# Substitutions in a minibinder against an Acetobacteraceae DUF3775 protein

The surface covered by the binder lay across several helices and adjoining loops of a DUF3775 domain-containing protein from Acetobacteraceae, and it mixed nonpolar side chains with charged ones. The binder had 73 residues, forming two helices joined by a loop. All structures and binding outcomes were computed, so experiments might show something different.

Target sequence: MLNELDVLEARHIADLALDARKVRDRLLEKVREADLGEPKPIRGEHNPAANVELTDVLASEPEFVALNQAIARLPRDMREKIWLVMRVGFGDLGISDWDSAVNAASALTDDDLAVNLAGDPDLHDHLRKGLYALGAAVPPDNAG

Starting binder sequence: NKKKRKKYIKRVIRRQIRYPFRQIKRIEKEFRKLKKKGKFLSPENFIYYQRQVDKYENLALQLAIQLIKAQAQ

This is the structural model for those sequences.
């Protein structure tokens, strides 16, 4: 499953993801502050999101650059493992399914794995929970 | 006047940002239904659902940036 280097790199990614999440949260919090004393809804308003550029607003922010660079530098095998750690922490993947999930992940491209990791808005939390669950599920060699 | 137009623009943006948040809640609810059935998602389905959430979060962030710009004027 995970060696010590996998764990160290997963923790590093989680820390970078937390920094990136804080930037996202600061921007979204400004919207919530503006909702205090909200006026009545305007009927018939169109969706200006159709006219907004669908650029990745956060892609140029230093915290997201750092996160994406760290993910991009992962060797393929480590990227697969960290992606599966995220799924365990998310609660989608059980530890007993790890081996079959490794086989299924081998069909994904490097970019699919990288984009999916970077696109998890709670990546920091999922990685930390996944690492904990995987450590708790594997008895130590010196179980006496 | 400029102050009333600025207030109107901010009101419109606040209404529209509710749409991506509603979509994210819908997707998360659908995902929870699949988890309750005990189904392990295929890699393709897991990636698809996360891409949809990421899309709507980026939309919400673009609207938040527009709101910040409207407040600065």
């Amino acid at each position: 499953m995970l060696n010590e280097l996998d764990v160290l790199e997963a923790r590093h990614i989680a820390d970078l993801a937390l920094d990136a999440r804080k930037v996202r949260d600061r921007l979204l919090e400004k919207v919530r502050e503006a909702d205090l004393g909200e006026p009545k809804p305007i009927r018939g308003e169109h969706n200006p999101a159709a006219n907004v550029e669908l650029t990745d607003v956060l892609a140029s922010e230093p915290e997201f650059v750092a996160l994406n660079q760290a993910i991009a530098r992962l060797p393929r095998d480590m990227r697969e493992k960290i992606w599966l750690v995220m799924r365990v922490g998310f609660g989608d993947l059980g530890i007993s399914d790890w081996d079959s999930a490794v086989n299924a992940a081998s069909a994904l491209t490097d970019d699919d794995l990288a984009v999916n990791l970077a696109g998890d808005p709670d990546l920091h939390d999922h990685l930390r929970k996944g690492l904990y669950a995987l450590g708790a599920a594997v008895p130590p060699d010196n179980a006496g | 006047n400029k102050k009333k137009r600025k207030k109107y623009i901010k009101r419109v943006i606040r209404r529209q940002i509710r749409y991506p948040f509603r979509q994210i809640k819908r997707i998360e609810k659908e995902f929870r239904k699949l988890k309750k059935k005990g189904k392990f998602l295929s890699p393709e389905n897991f990636i698809y659902y996360q891409r949809q959430v990421d899309k709507y979060e980026n939309l919400a962030l673009q609207l938040a940036i527009q709101l910040i710009k409207a407040q600065a004027q």

Every substitution was made in the binder, and each variant was built on and compared with the running best. The starting design could not be placed reliably on the target.

## 1. D54A/Q66E/L67F

Three helix 2 residues were replaced, none with assignable contacts in the uncertain starting model. Computed binding went up, and the variant became the running best. The binder now took a defined position, with F67 against target V31, A54 grazing target G119, and E66 lacking a consistent partner. A larger nonpolar group at 67 or removal of the charge at 54 may have helped, but their effects were not separated.

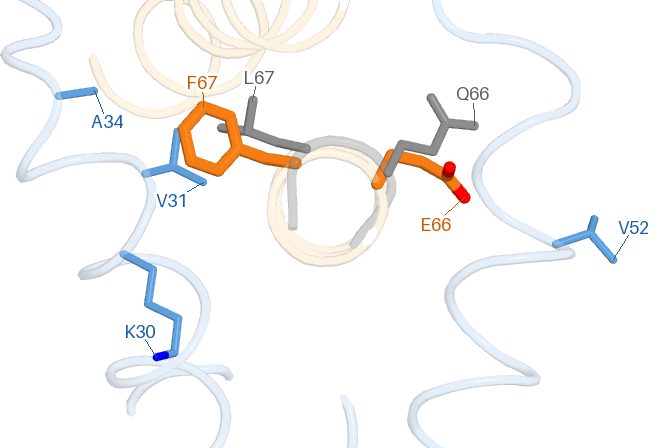
L67F and Q66E near target K30, V31, A34 and V52, with old side chains in gray, new ones in orange and target residues in blue. Each close-up shows one of several predicted models, with close polar atoms joined by dashes; the text counts only contacts that most of the models share.

## 2. Y56D/L61I/I65L

In helix 2, Y56 had no regular partner, L61 lay against target R24, L28 and L58, and I65 met target L27 and V57. The variant ranked far lower and was discarded. It could no longer be positioned reliably. Exchanging leucine and isoleucine moves a side-chain branch, which may have spoiled the nonpolar fit, while aspartate at 56 may have destabilized the helix.

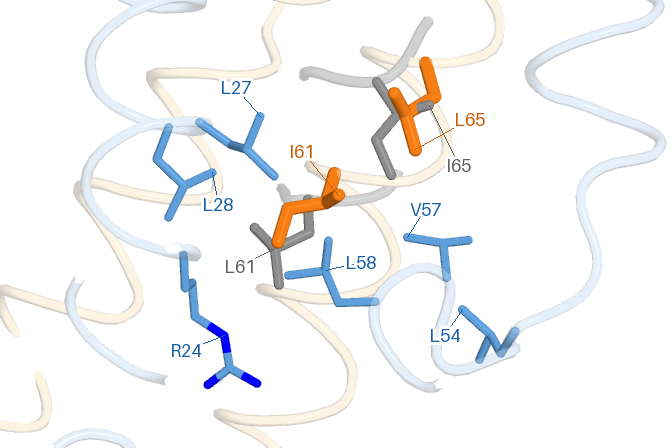
L61I and I65L among target R24, L27, L28, V57 and L58.

## 3. R51K/E57D

Both helix 2 substitutions conserved charge. R51 had no persistent contact, and E57 rested on target P121. The calculation favored the pair, which was carried forward. D57 kept that contact and added a salt bridge to target R24, while K51 brushed target D112 and N116. Binder R11 and R14 gained hydrogen bonds to the target backbone at L36 and V31, respectively. The shorter acid plausibly placed its charge better, although it was not tested alone.

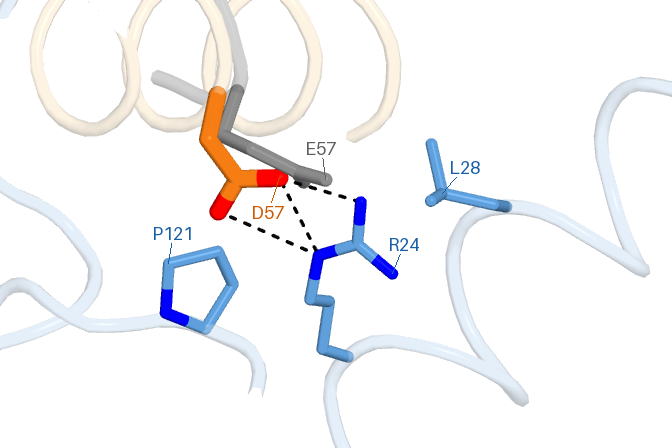
E57D beside target R24, L28 and P121.

## 4. R11Y/L41F

R11 in helix 1 touched target L36 and hydrogen-bonded to its backbone. The backbone of loop residue L41 bonded to target R87 and D92. The variant was predicted to bind more tightly and became the running best. Y11 lay against target P39, and F41 kept the bond to target R87 while resting on target D92. Aromatic rings pack well against proline, which may have helped offset the lost hydrogen bonds.

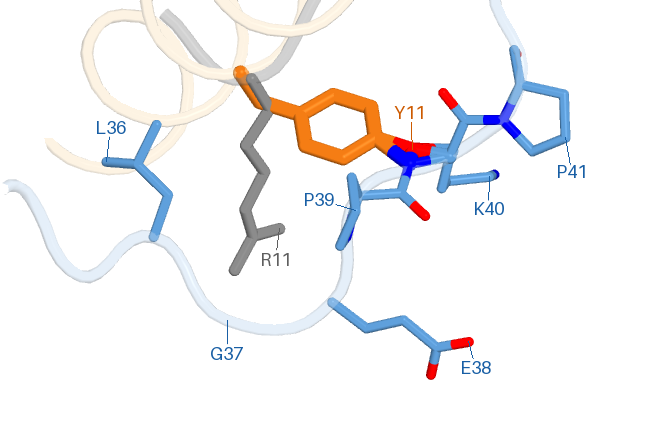
R11Y along the target segment from L36 to P41.

## 5. S42I/P43K

Loop residue S42 skimmed target R87, and P43, at the start of helix 2, met target W83, A104 and L108. Computed binding was essentially unchanged, and the running best stayed. I42 found no consistent partner, and K43 retained only target A104. Contacts elsewhere with target R87, D92 and N116 also disappeared. The contacts did not explain why these losses were tolerated.

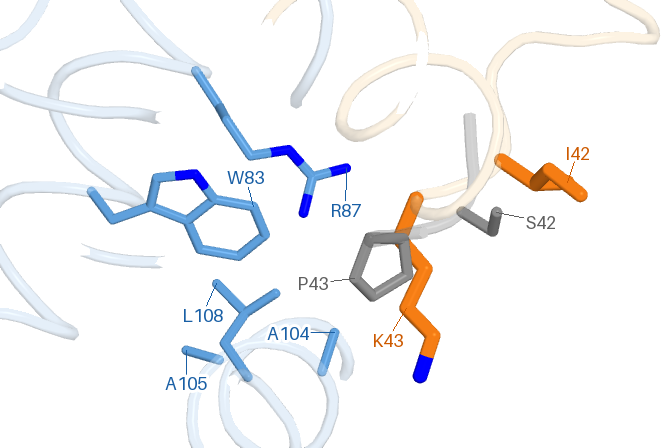
S42I and P43K near target W83, R87, A104 and L108.

## 6. F21Y/I47K

F21 in helix 1 touched target L28, and I47 in helix 2 sat against target W83, L108 and N116. The calculation strongly disfavored this variant, and it was dropped. Y21 preserved its contact and binder Y8 reached target I42, but K47 only grazed target D112 and N116. Lysine seemed the likelier cause, since a charged group suits a tryptophan and leucine surface poorly.

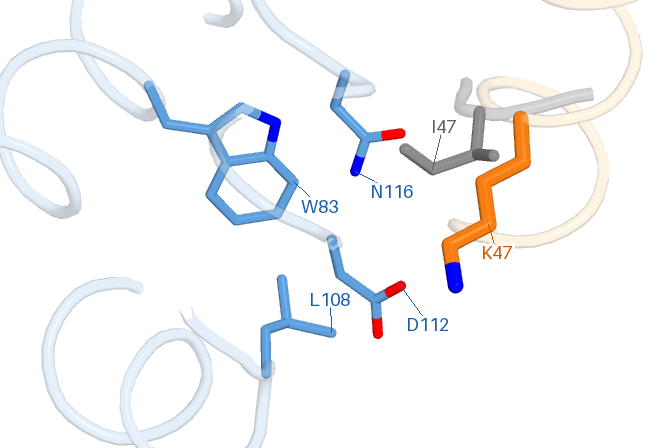
I47K beside target W83, L108, D112 and N116.

## 7. K4E

This substitution reversed the charge of K4, an early helix 1 residue with no lasting target contact. The variant ranked about level with the running best and was not kept. E4 also lacked a steady partner, suggesting that charge mattered little here.

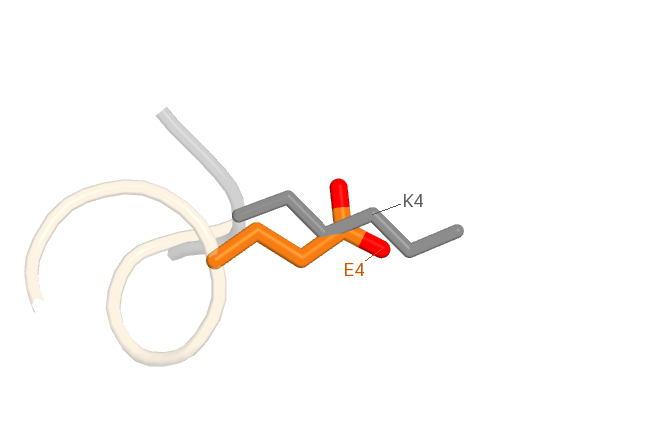
K4E with the old binder overlaid on the new pose and no target residue near enough to draw.

## 8. F41L/L61S/I68L

Loop residue F41 contacted target R87 and D92. In helix 2, L61 met target R24, L28 and V57, and I68 met target L27 and K30. Computed binding went down, so the running best stood. L41 preserved the loop contacts, L68 touched target K30 and V31, and S61 reached only target L58. Binder R14 gained a salt bridge to target D35, but other helix 1 contacts were lost. Small, polar serine probably covered the nonpolar patch poorly, though the accompanying substitutions may have contributed.

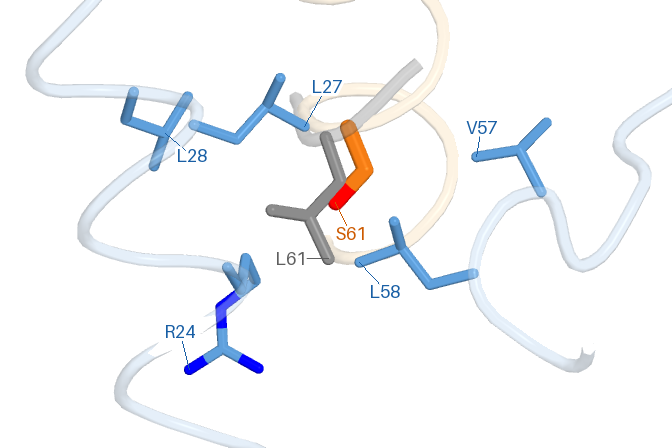
L61S among target R24, L27, L28, V57 and L58.

## 9. V12L/N58T/A64F

V12 in helix 1 had no stable contact. In helix 2, N58 hydrogen-bonded to the backbone of target V57, and A64 lightly touched target L27, L28 and V31. The variant was predicted to bind far more weakly and was rejected. No reliable placement remained to inspect. Phenylalanine may have been too bulky for position 64, and the shorter threonine may have forfeited the hydrogen bond.

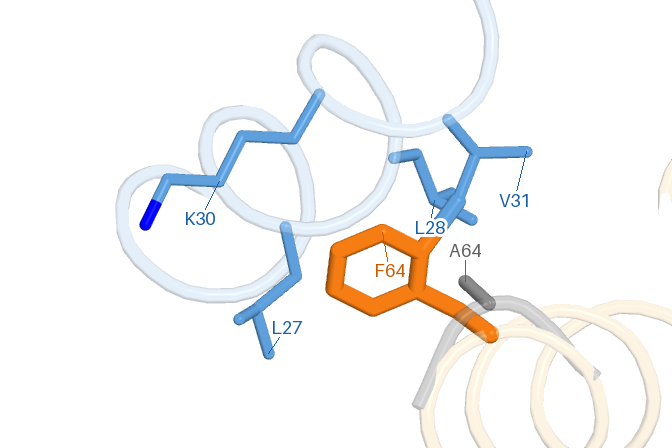
A64F facing target L27, L28, K30 and V31.

## 10. F21N/K55I

F21 rested on target L28, whereas K55 in helix 2 had no regular partner. The ranking hardly moved, and neither substitution was retained. Neither new residue made a consistent contact, although binder Q16 gained a hydrogen bond to target N47. The ring at 21 appeared dispensable, unless other changes compensated for its loss.

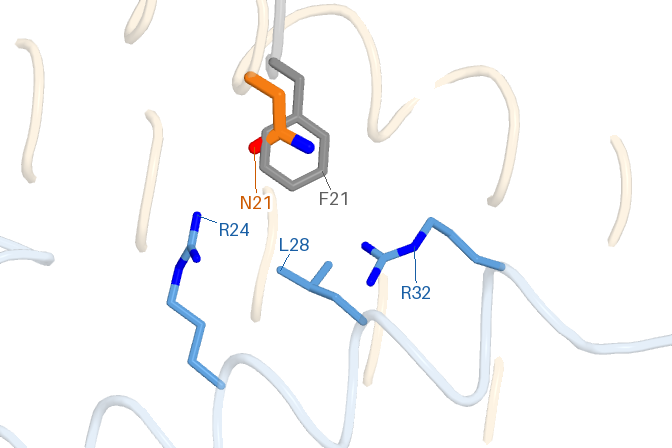
F21N near target R24, L28 and R32.

## 11. Q50R

Q50 in helix 2 lay against target N116. Its replacement by arginine was predicted to strengthen binding and was carried forward. R50 kept that contact, reached target F90 and formed a salt bridge with target D120. Elsewhere, binder Y8 gained target P48, and binder F31 left target D92. Arginine probably suited this site because its long side chain could lie along an aromatic ring while pairing with an acid.

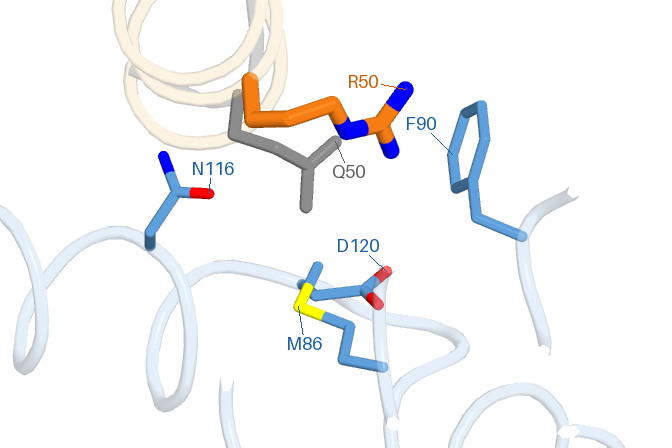
Q50R among target M86, F90, N116 and D120.

## 12. A64V

A64 in helix 2 made only glancing contact with target L28 and V31. With valine there, the design ranked lower, so alanine stayed. V64 pressed against target L27, L28 and V31, and some contacts appeared elsewhere, but binder I17 lost target V31 and binder L61 lost target L28. The branched side chain may have wedged its neighbors away, consistent with the result for the variant containing A64F.

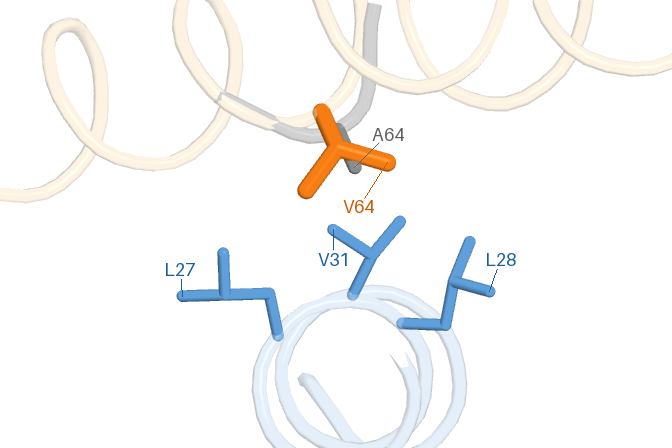
A64V facing target L27, L28 and V31.

## 13. F41L

Loop residue F41, then resting on target D92, was returned to leucine. Computed binding stayed about the same, and phenylalanine was retained. L41 only brushed target R87 and D92. Binder R50 lost its salt bridge, while binder P43 and E66 gained target L108 and L54, respectively. This tolerance suggested that the decline in variant 8 had come from L61S, I68L or both.

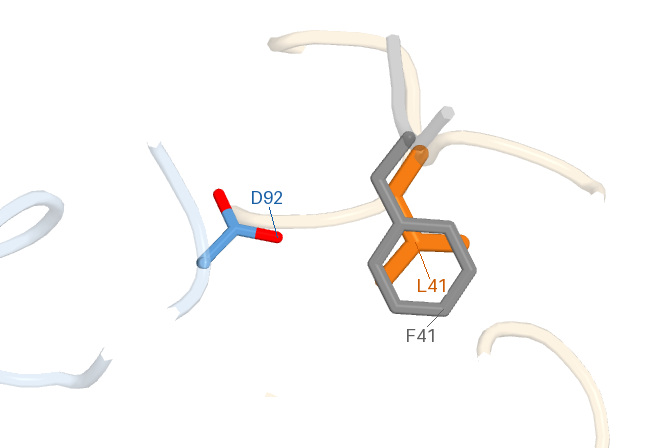
F41L beside target D92.

## 14. K4E/F21L/Y49M

Of these three residues, only F21 had a steady partner, target L28. K4 in helix 1 and Y49 in helix 2 had none. The variant ranked higher and became the running best. E4 grazed target K40, L21 skimmed target R24 and L28, and M49 remained unengaged. Binder Y8 gained target I42 and binder K35 gained target F90, but other contacts lapsed, and binder E28 approached the like-charged target D122. These mixed changes gave no clear explanation, and K4E alone had earlier been neutral.

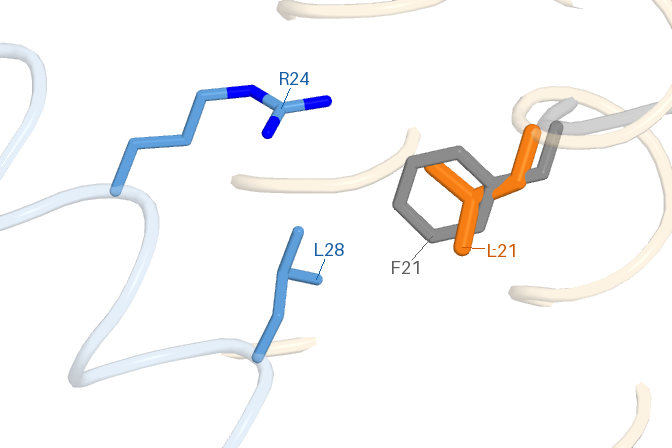
F21L near target R24 and L28.

## 15. R5E/V12A

In helix 1, R5 touched target I42 and formed a salt bridge with target E45, while V12 met target P48. The calculation showed no clear preference, leaving the running best in place. E5 had no lasting contact, and A12 still reached target P48. Binder Y8 lost target P41 and P48, while binder I47 regained target D112. The salt bridge apparently contributed little, as is common for exposed ion pairs.

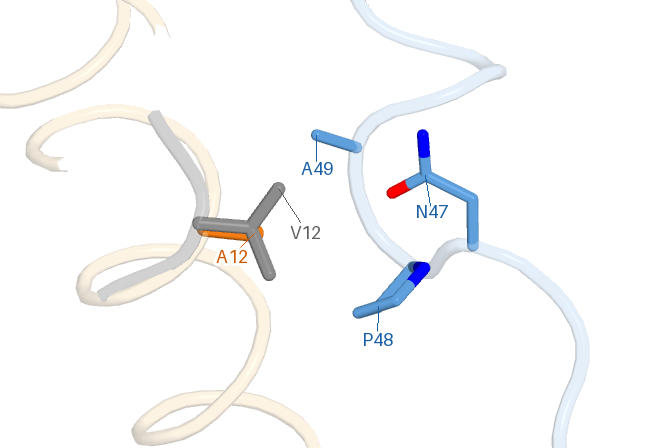
V12A beside target N47, P48 and A49.

## 16. K10L/I47A

K10 in helix 1 lay against target L36, and I47 in helix 2 against target W83 and L108. Computed binding went up, and both substitutions were kept. L10 maintained its contact, the backbone of A47 hydrogen-bonded to target N116, and binder P43 gained target R87. Leucine plausibly matched its nonpolar partner better. Alanine may have allowed a closer approach without the charge that lysine had brought to position 47. Neither substitution was tested alone.

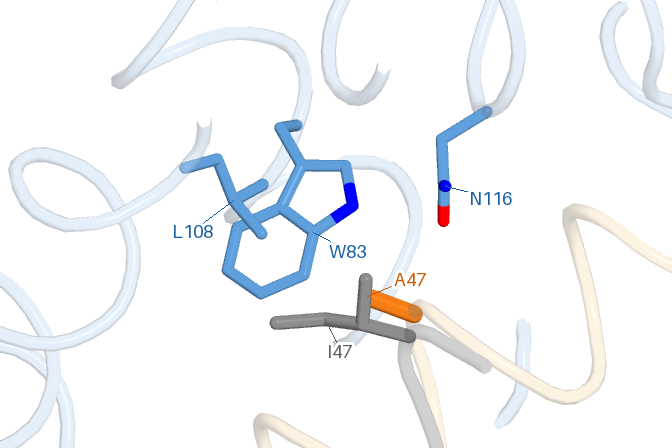
I47A near target W83, L108 and N116.

## The resulting design and the target's preferences

Variant 16 was the best overall. It ranked far higher than the starting design, and its interface was predicted with confidence.

Final binder sequence: NKKERKKYILYVIRRQIRYPLRQIKRIEKEFRKLKKKGKFFSPENFAYMRKQVAKYDNLALQLAIEFIKAQAQ

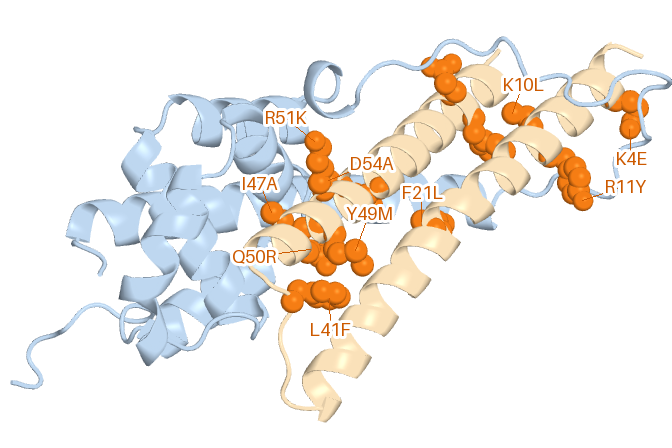
The final complex, with the target in pale blue, the binder in pale orange and side chains that differ from the start as orange spheres.

The predictions favored nonpolar coverage of target L27, L28, V31, L36 and V57, supplied by binder L10, I17, L61, A64, I65, F67 and I68. Size appeared to matter, most clearly at 64, where alanine was preferred to valine. Alongside this patch, binder Y11 laid its ring on target P39, and binder R14, N58 and Q62 hydrogen-bonded to the target backbone.

A second patch, around target W83, M86, R87 and F90, held the aromatic binder residue F46, which was never varied. Nearby, the favored designs carried small side chains at binder positions 47 and 54 and complementary charges: binder R50 with target D120, binder K51 with target D112, and binder D57 with target R24. Only Q50R had its predicted benefit isolated.

The predictions argued against added bulk at binder position 64. Less directly, because other substitutions came with them, they also argued against lysine at 47 and against disturbing N58, L61 or I65. Positions 4, 5, 21 and 41–43 appeared more tolerant. Overall, the calculation favored closely fitted nonpolar side chains with matched charges beside them.